# Redesigning an antibody against a Bacteroidota monooxygenase

A tryptophan on a helix, with positively charged side chains nearby, is the landmark of this site on an antibiotic biosynthesis monooxygenase from Bacteroidota. The binder is an antibody Fv.

Target sequence: MIRIVKMTFKTEMIDQFIEVFEGAKPKIEALPGCSKVDLIQEINDPRIIMTQSIWESPEALEEYRHSELFKSTWAKTKILFDDKPQAWSLEKIR

Starting design: VH: QVQLVQSGAEVKKPGASVKVSCKAFGYTFTEYDMHWVRQAPGQGLEWVGWINPIRGKTNYAQKFQGRVTMTRDTSISTAYMELSRLRSDDTAVYYCARYDPDDEDNQIWGQGTMVTVSS VL: DIQMTQSPSSVSASVGDRVTIACRASESIYGNLNWYQQRPGKAPQLLIYANNLLLSGVPSRFSGSGSGTDFTLTINSLQPEDFATYYCQQDYSLPYTFGGGTKLEIK

Here is the predicted structure of the unmutated complex.
């Protein structure tokens, strides 16, 4: 299962977000059911950054979303936003 | 339409227990946390706790620890809050609220359940 | 627990006025501050999250500012529907806690 979270950051906060992500990435990837977490960025608007994460199941994702790791990481991240985020839980179909 | 519908008003004696229900409509119940917030008459808002509907994991405010139990039945998309050893200062409207940890824009509140504790 | 202190407890104002409401946290919550509006007999409604991000459908006359421990809700050009009670709330750490509320009354 693929999880996409789209975020829009204040331009001056992009570097601070990358620092927060770099601190969290190895901890998230060490969780049961997570295999990878990457950042991808919009090529025309650098304020738009998405996390792409791979989870073995929806249950594994929900356990992460309720963890102290998620809550602390999100609390540091959402204060950097310039617009509301969006998220999708996706299945590869081709 | 997305909504939360709570059980009706309750009148209880001190020392009794109350169990309030919150039924979800129009969305996948297991994708969102359920929070409980209360408001005594003429007073402000007080967070009671939350439940993760998938595993039933809970977190309660310290004030309610040992007296509150939050549960859910995913087969009927319903969350419950039970408060025991009721006191007169537990008289309040009890709200359930759907929260998305990733997006605060997805908040939906129930209509509230009045619980009156009187001797 | 993080204590949230709101001031004033009530304010009287007229349609068209500019109103500010203050909220102080007992320790830094950085920008993890939400503002709610509650009309009499209704459930609270989230207006602003993460200090300054307006929810969809919230008029631009509402704004949030501040950081760390000191936060302000501002309502520019007050409208009749804005007479309600306003609560700040921190979601930085559990338990989440609310301010005591500010009742905005018509003058």
């Amino acid at each position: 299962m693929i999880r996409i979270v789209k975020m829009t950051f204040k331009t001056e906060m992009i570097d601070q977000f990358i620092e927060v992500f770099e601190g969290a990435k190895p901890k998230i990837e060490a969780l049961p059911g997570c295999s990878k977490v990457d950042l991808i960025q919009e090529i025309n608007d650098p304020r738009i950054i998405m996390t792409q994460s791979i989870w073995e199941s929806p249950e594994a994702l929900e356990e992460y979303r309720h963890s102290e790791l998620f809550k602390s990481t999100w609390a540091k991240t959402k204060i950097l936003f310039d617009d509301k985020p969006q998220a999708w839980s996706l299945e590869k179909i081709r | 339409q997305v909504q939360l519908v709570q059980s009706g008003a309750e009148v209880k004696k001190p020392g009794a227990s109350v169990k309030v229900s919150c039924k979800a409509f129009g969305y996948t119940f297991t994708e969102y946390d359920m929070h409980w917030v209360r408001q005594a008459p003429g007073q402000g808002l007080e967070w009671v706790g939350w439940i993760n509907p998938i595993r039933g994991k809970t977190n309660y405010a310290q004030k309610f620890q040992g007296r509150v139990t939050m549960t859910r039945d995913t087969s009927i998309s319903t969350a419950y809050m039970e408060l025991s050893r009721l006191r007169s200062d537990d008289t309040a409207v009890y709200y359930c609220a759907r929260y998305d940890p990733d997006d605060e824009d997805n908040q939906i509140w129930g209509q509230g359940t009045m619980v009156t504790v009187s001797s | 627990d993080i204590q949230m202190t709101q001031s004033p407890s009530s304010v009287s104002a007229s349609v068209g006025d500019r109103v500010t409401i203050a909220c102080r946290a007992s320790e830094s919550i950085y920008g993890n501050l939400n503002w709610y509006q509650q009309r009499p007999g209704k459930a609270p409604q989230l207006l602003i999250y993460a200090n300054n991000l307006l929810l969809s459908g919230v008029p631009s006359r509402f704004s949030g500012s501040g950081s760390g421990t000191d936060f302000t809700l501002t309502i520019n050009s007050l409208q009749p529907e804005d007479f309600a009670t306003y609560y700040c709330q921190q979601d930085y750490s559990l338990p989440y806690t609310f301010g005591g509320g500010t009742k905005l009354e018509i003058k």

Every structure and effect here comes from a computer model's assessment of the interface, not from measurement. Antibody residues are marked heavy or light and numbered sequentially along each chain; unmarked residues belong to the target.

Initially, CDR-H3 lies against Trp74 and Phe70 and pairs its acidic side chains with Arg3, Arg65, Lys78 and Lys84. CDR-H2 faces Glu62, Glu63 and His66, while the light chain meets the stretch from Ala75 to Lys84.

## Trial 1: heavy R55K

Q: What does heavy R55K do in CDR-H2?

A: It ranks about level with the starting design, which is kept. Like arginine, lysine rests against Glu63 and forms a salt bridge with it, so either positive side chain seems to serve.

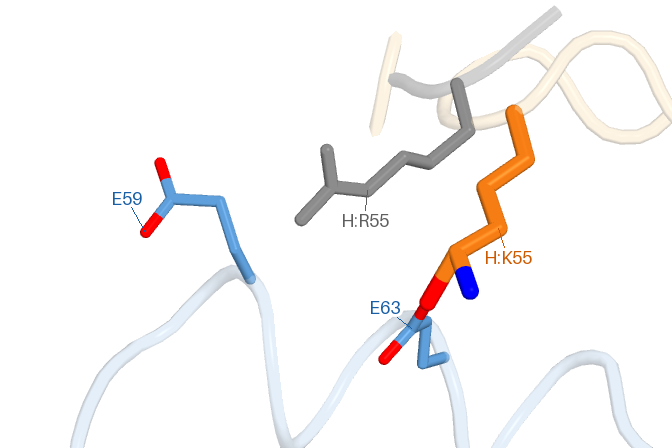
Heavy R55K near Glu59 and Glu63, with the old side chain gray, the new one orange and target residues blue. Each close-up shows one of several predicted models, with close polar atoms joined by dashes; the text follows the consensus of the predictions, so the two can differ.

## Trial 2: heavy R55I/D102Y

Q: How does heavy R55I/D102Y fare?

A: Predicted binding is essentially unchanged, and neither replacement is kept. Heavy Ile55 trades the Glu63 salt bridge for packing along Glu59, Glu62 and Glu63. In CDR-H3, heavy Tyr102 gives up the bridges to Arg3 and Arg65 but touches Val5, Arg65 and Ala87 as well as Phe70 and Trp74. Broader packing may offset the lost charge pairs.

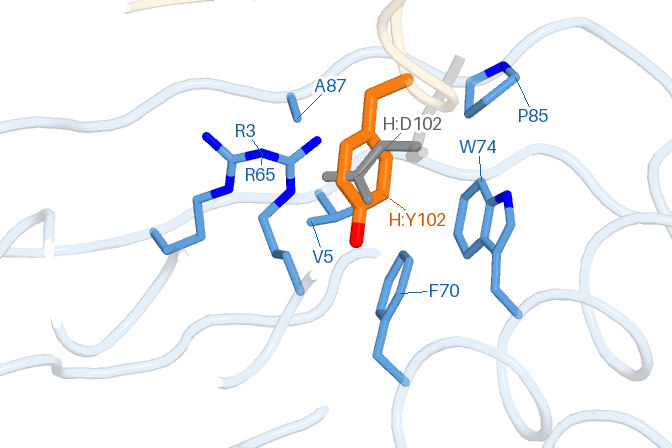
Heavy D102Y among Arg3, Val5, Arg65, Phe70 and Trp74.

## Trial 3: heavy N52H/D102Y

Q: What follows from heavy N52H/D102Y?

A: The pair ranks lower. Heavy Tyr102 packs as in the previous trial, while heavy His52 in CDR-H2 keeps asparagine's contact with His66 and adds a hydrogen bond to it. The larger ring may fit poorly, but it is not tested alone, and its contacts do not explain the drop.

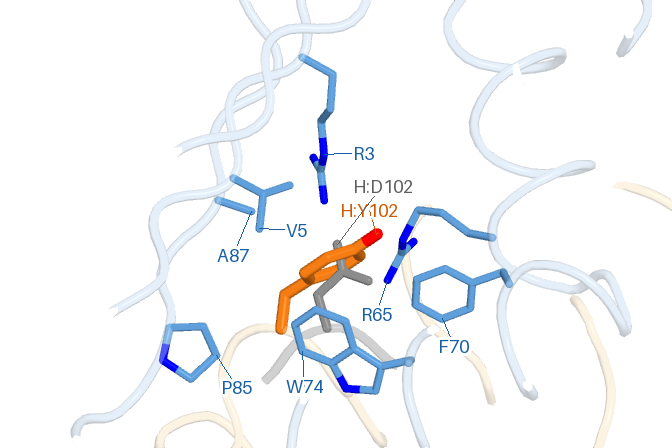
Heavy D102Y beside Arg65, Phe70, Trp74 and Ala87.

## Trial 4: heavy I54N/D100Y

Q: Where does heavy I54N/D100Y rank?

A: Lower than the best design so far. Heavy Asn54 loses isoleucine's contact with Glu62, and heavy Tyr100 leans on Lys71 where aspartate bridged to Arg65. The antibody shifts, and heavy Pro101 leaves Arg65 and Phe70. Either the lost packing or the lost charge could be responsible.

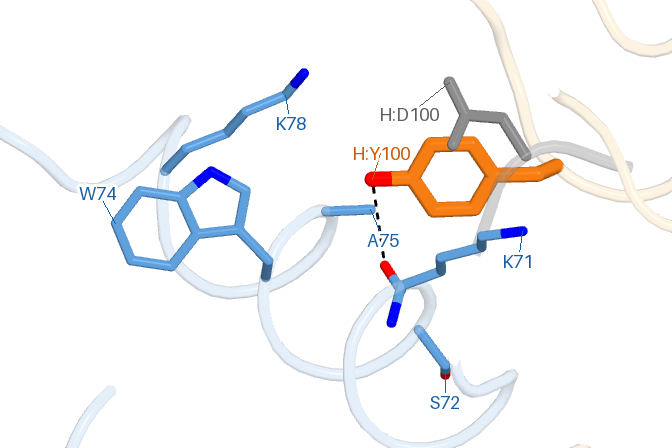
Heavy D100Y near Lys71, Trp74 and Lys78, with the old binder laid onto the new pose.

## Trial 5: heavy D102R/light Y92W

Q: What is the effect of heavy D102R/light Y92W?

A: It is predicted to impair binding severely. The antibody can no longer be placed reliably, so its new contacts are unknown. Heavy Asp102 pairs with Arg3 and Arg65, which would plausibly repel an arginine. Light Tyr92 in CDR-L3 has no consistent contact to lose, though tryptophan's bulk could also matter.

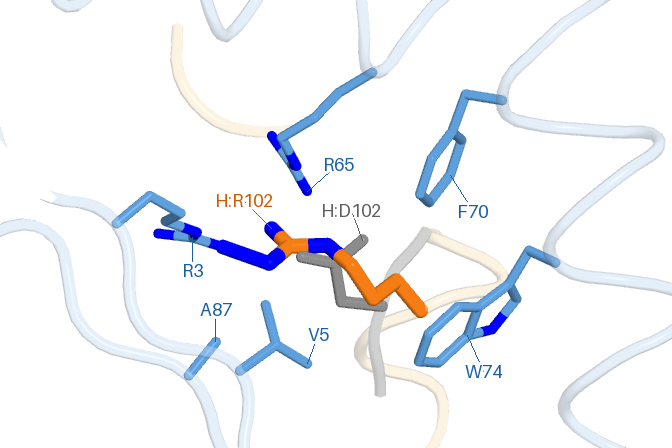
Heavy D102R with Arg3, Arg65, Phe70 and Trp74.

## Trial 6: heavy D33S/light N32D

Q: How does the design respond to heavy D33S/light N32D, in CDR-H1 and CDR-L1?

A: It ranks far lower, with no dependable arrangement of the complex. In the starting design, heavy Asp33 hydrogen-bonds to His66 and light Asn32 to the Ala75 backbone. Serine may be too short for the former, and aspartate lacks asparagine's hydrogen-bond donor, but their effects cannot be separated.

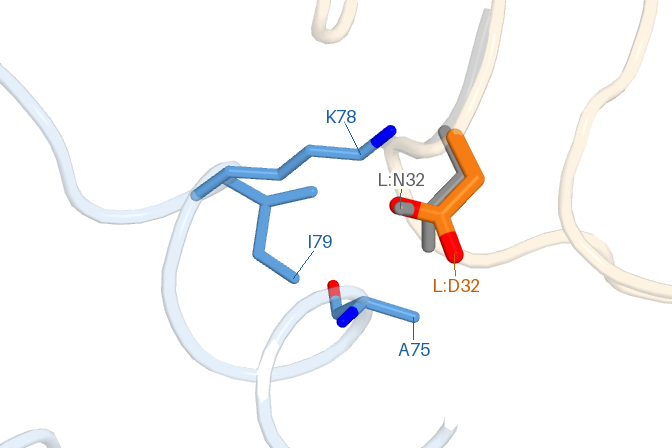
Light N32D near Ala75, Lys78 and Ile79, with the variant laid onto the earlier design's pose.

## Trial 7: heavy P101R/D102W

Q: What happens with heavy P101R/D102W in CDR-H3?

A: These replacements are predicted to diminish binding sharply, and the antibody's position becomes uncertain. They remove a proline that sits against Arg65 and Phe70 and an aspartate that pairs with Arg3 and Arg65. Added bulk and positive charge probably suit this basic patch poorly.

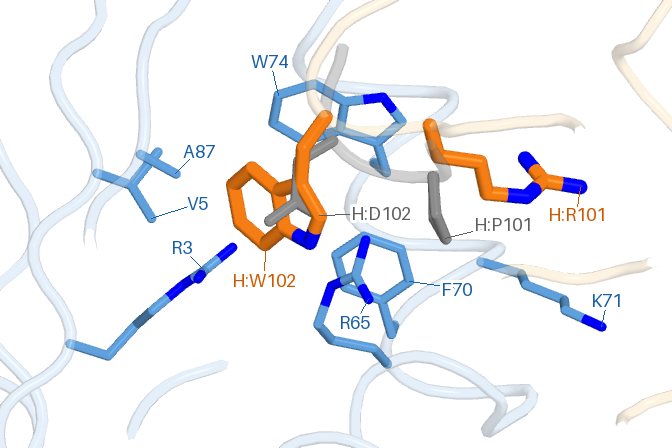
Heavy P101R/D102W among Arg3, Arg65, Phe70, Lys71 and Trp74.

## Trial 8: heavy I54L

Q: How does heavy I54L compare with the best design so far?

A: It ranks about the same and is not kept. Leucine, of equal size but branched differently, meets Glu62 as isoleucine does. Light Asn32 loses its hydrogen bond to Ala75 at no evident cost.

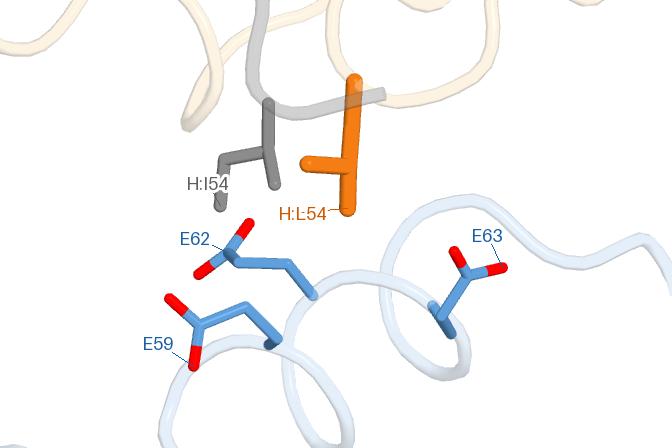
Heavy I54L beside Glu59, Glu62 and Glu63.

## Trial 9: heavy I54L/D102E

Q: What follows from heavy I54L/D102E?

A: The pair is predicted to improve binding and becomes the best design so far. Heavy Glu102 keeps the bridges to Arg3 and Arg65 and the packing on Phe70 and Trp74, adding a backbone-to-backbone hydrogen bond with Gln86. Heavy Leu54 now reaches Pro58 and Glu59, and heavy Asn52 hydrogen-bonds to Glu62, although heavy Glu104 loses its bridge to Lys78. Since heavy I54L alone is neutral, glutamate's longer reach with the same charge probably matters, alone or together with the leucine.

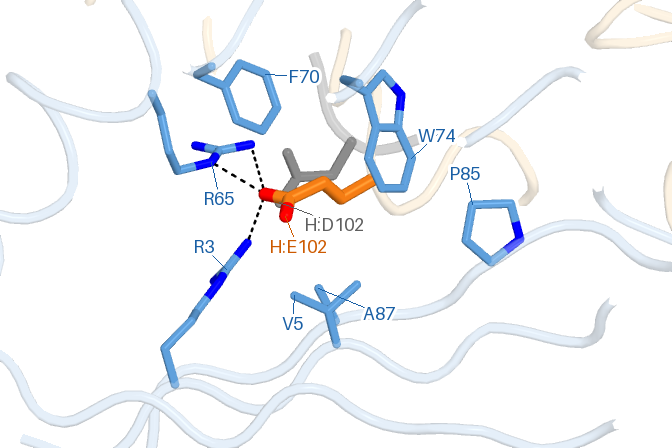
Heavy D102E with Arg3, Arg65, Phe70 and Trp74.

## Trial 10: light G31D/L55I

Q: Where does light G31D/L55I rank?

A: It ranks lower. In CDR-L1, light Asp31 presses on Ile79, which glycine only grazes, and in CDR-L2, light Ile55 loses a faint contact with Lys84. The heavy Asn52 bond to Glu62 also disappears. A charge beside hydrophobic Ile79 may be unwelcome, though either replacement could contribute.

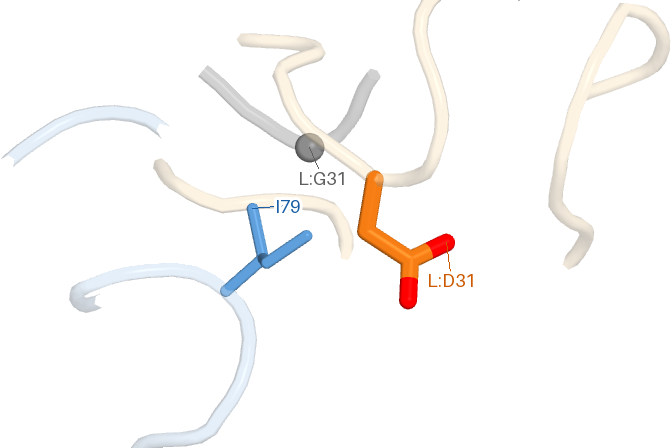
Light G31D next to Ile79.

## Trial 11: heavy P101I/light L53Y

Q: What does heavy P101I/light L53Y do?

A: It is predicted to impair binding greatly. Heavy Ile101 keeps a backbone hydrogen bond to Trp74 but packs there instead of on Phe70. Light Tyr53 in CDR-L2 gains a hydrogen bond to the Phe81 backbone while losing leucine's contacts with Asp82 and Asp83. Proline's rigidity may help shape CDR-H3, although this trial does not isolate it.

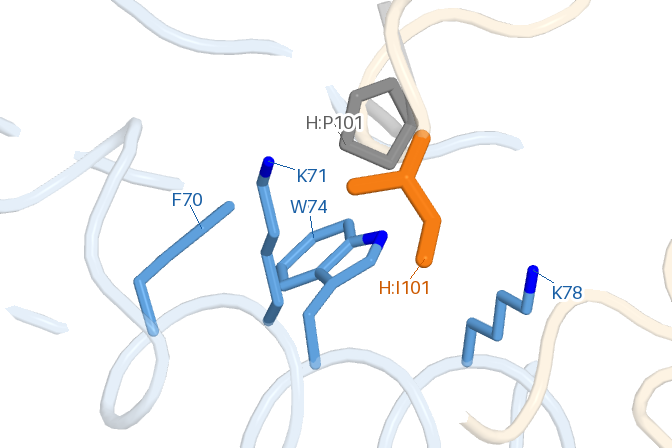
Heavy P101I near Phe70 and Trp74, with the old binder laid onto the new pose.

## Trial 12: light G31Y

Q: How does light G31Y fare?

A: This variant ranks far lower. The tyrosine lies against Ile79, while across the interface heavy Trp50 loses His66 and heavy Asn52 loses its bond to Glu62. That bond also vanishes in the trial with light Asp31, suggesting that a side chain here nudges the whole antibody out of position.

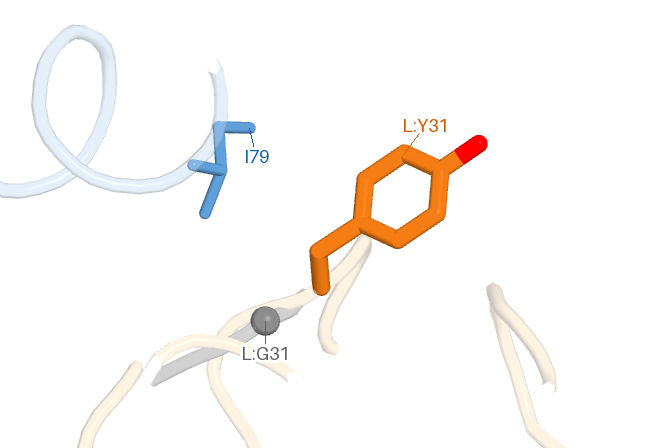
Light G31Y next to Ile79.

## Trial 13: heavy N52S

Q: What is the effect of heavy N52S?

A: It is predicted to boost binding and is carried forward. Serine preserves the hydrogen bond to Glu62 and drops asparagine's contact with His66. A smaller residue may relieve crowding against this helix, which would also fit the lower rank of the variant carrying heavy His52.

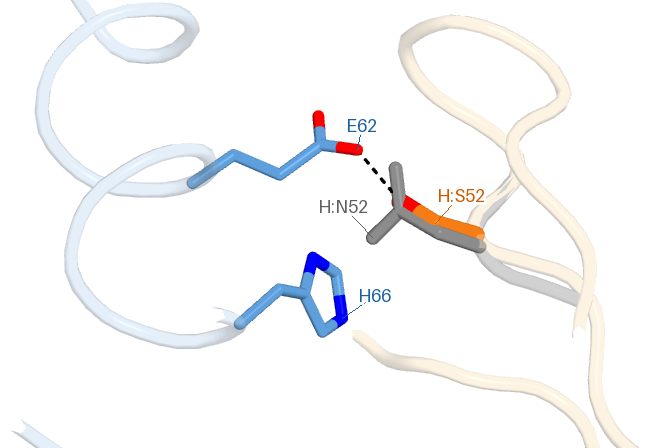
Heavy N52S with Glu62 and His66.

## Trial 14: heavy R55K

Q: What does heavy R55K do in the altered CDR-H2?

A: The ranking hardly moves, so arginine stays. Both side chains touch Glu59 and form a salt bridge with Glu63, again appearing interchangeable.

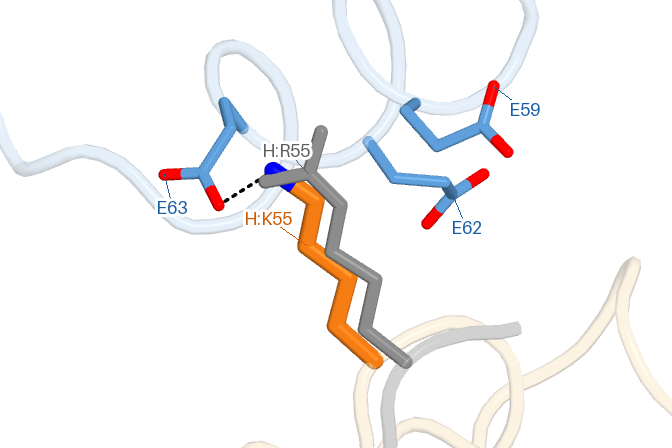
Heavy R55K beside Glu59, Glu62 and Glu63.

## Trial 15: heavy R55I/heavy D103L/light N52Y

Q: What happens with heavy R55I/heavy D103L/light N52Y?

A: The combination ranks higher and becomes the best design so far. Heavy Ile55 exchanges the Glu63 salt bridge for packing along Glu59, Glu62 and Glu63. In CDR-H3, heavy Leu103 covers Pro85, Gln86 and Ala87, where aspartate meets only Gln86. In CDR-L2, light Tyr52 replaces an asparagine that just brushes Lys10; it packs against Lys10 and Phe81 and hydrogen-bonds to the backbones of Ile79 and Phe81.

Added nonpolar contact plausibly outweighs the hydrogen bonds lost by light Asn32 and light Tyr49, but no single replacement can take the credit.

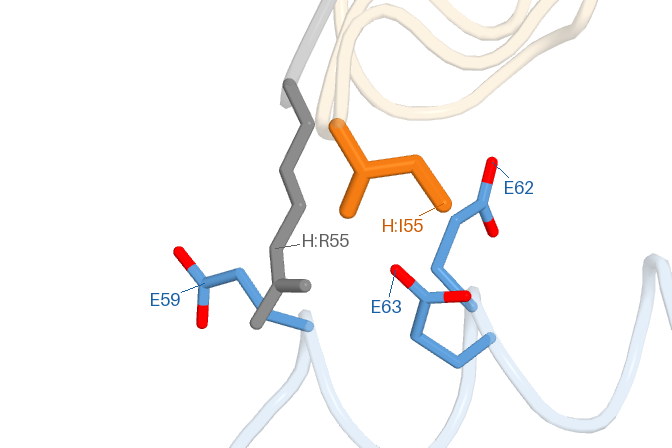
Heavy R55I beside Glu59, Glu62 and Glu63.

## Trial 16: heavy W50Y/heavy L54F/light N32R

Q: How does the design respond to heavy W50Y/heavy L54F/light N32R?

A: The set is predicted to diminish binding severely, leaving no trustworthy placement. It alters heavy Trp50 at His66, heavy Leu54 at Pro58, Glu59 and Glu62, and light Asn32 at Ala75 and Lys78. Repulsion between the new arginine and Lys78 is one possible cause, and poorly fitting rings in CDR-H2 are another.

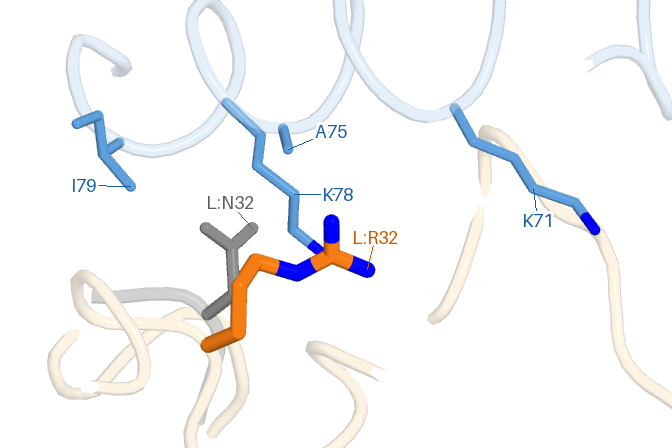
Light N32R near Lys71, Ala75, Lys78 and Ile79.

## Trial 17: heavy E102D/heavy L103D/light Y52N

Q: Where does heavy E102D/heavy L103D/light Y52N, which restores the starting residues at these positions, rank?

A: Lower than the best design so far. Heavy Asp102 still bridges to Arg3 and Arg65 but loses Phe70 and Trp74. Heavy Asp103 only skims Pro85 and Gln86, and light Asn52 gives up the contacts with Ile79 and Phe81. Packing around the salt bridges therefore seems to matter, though each position's share is unknown.

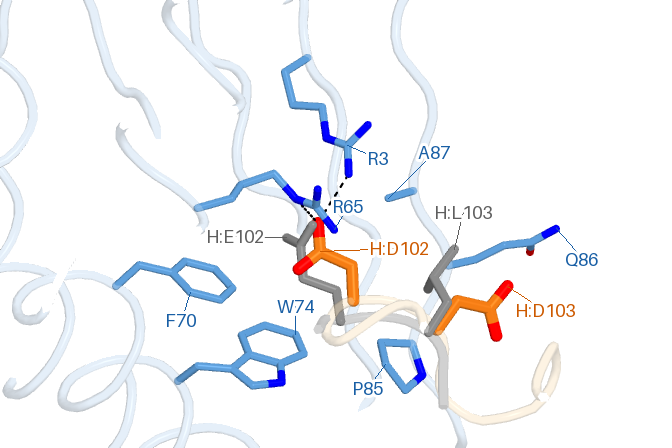
Heavy E102D/L103D with Arg3, Arg65, Trp74, Pro85 and Gln86.

## The final design

The overall best comes from trial 15 and ranks far higher than the start, with a confidently predicted interface. It carries heavy N52S/I54L/R55I/D102E/D103L and light N52Y.

Final sequence: VH: QVQLVQSGAEVKKPGASVKVSCKAFGYTFTEYDMHWVRQAPGQGLEWVGWISPLIGKTNYAQKFQGRVTMTRDTSISTAYMELSRLRSDDTAVYYCARYDPELEDNQIWGQGTMVTVSS VL: DIQMTQSPSSVSASVGDRVTIACRASESIYGNLNWYQQRPGKAPQLLIYANYLLLSGVPSRFSGSGSGTDFTLTINSLQPEDFATYYCQQDYSLPYTFGGGTKLEIK

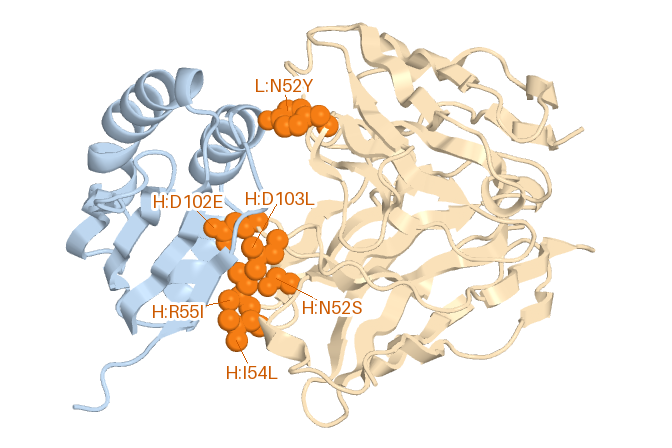
The whole final complex, with the target pale blue, the binder pale orange and side chains that differ from the start as orange spheres.

## What this target wants from a binder

The predictions favor an acidic CDR-H3 with close packing around its charges. Heavy Asp100 pairs with Arg65, heavy Glu102 with Arg3 and Arg65, and heavy Glu104 joins light Asp91 at Lys78. Heavy Pro101 and heavy Glu102 cover the Phe70 and Trp74 patch.

Around this core, they favor a small hydrogen-bonding residue at heavy 52 and an aliphatic one at heavy 54. Aliphatic side chains at heavy 55 and heavy 103, with tyrosine at light 52, are favored as a group, and a salt bridge to Glu63 appears dispensable.

The clearest thing to avoid is bulk at light 31, where glycine is preferred. Combined replacements also argue, less specifically, against arginine at heavy 101, heavy 102 or light 32, all near basic target residues, and against giving up heavy Asp33, heavy Asp100, heavy Pro101 or light Asn32.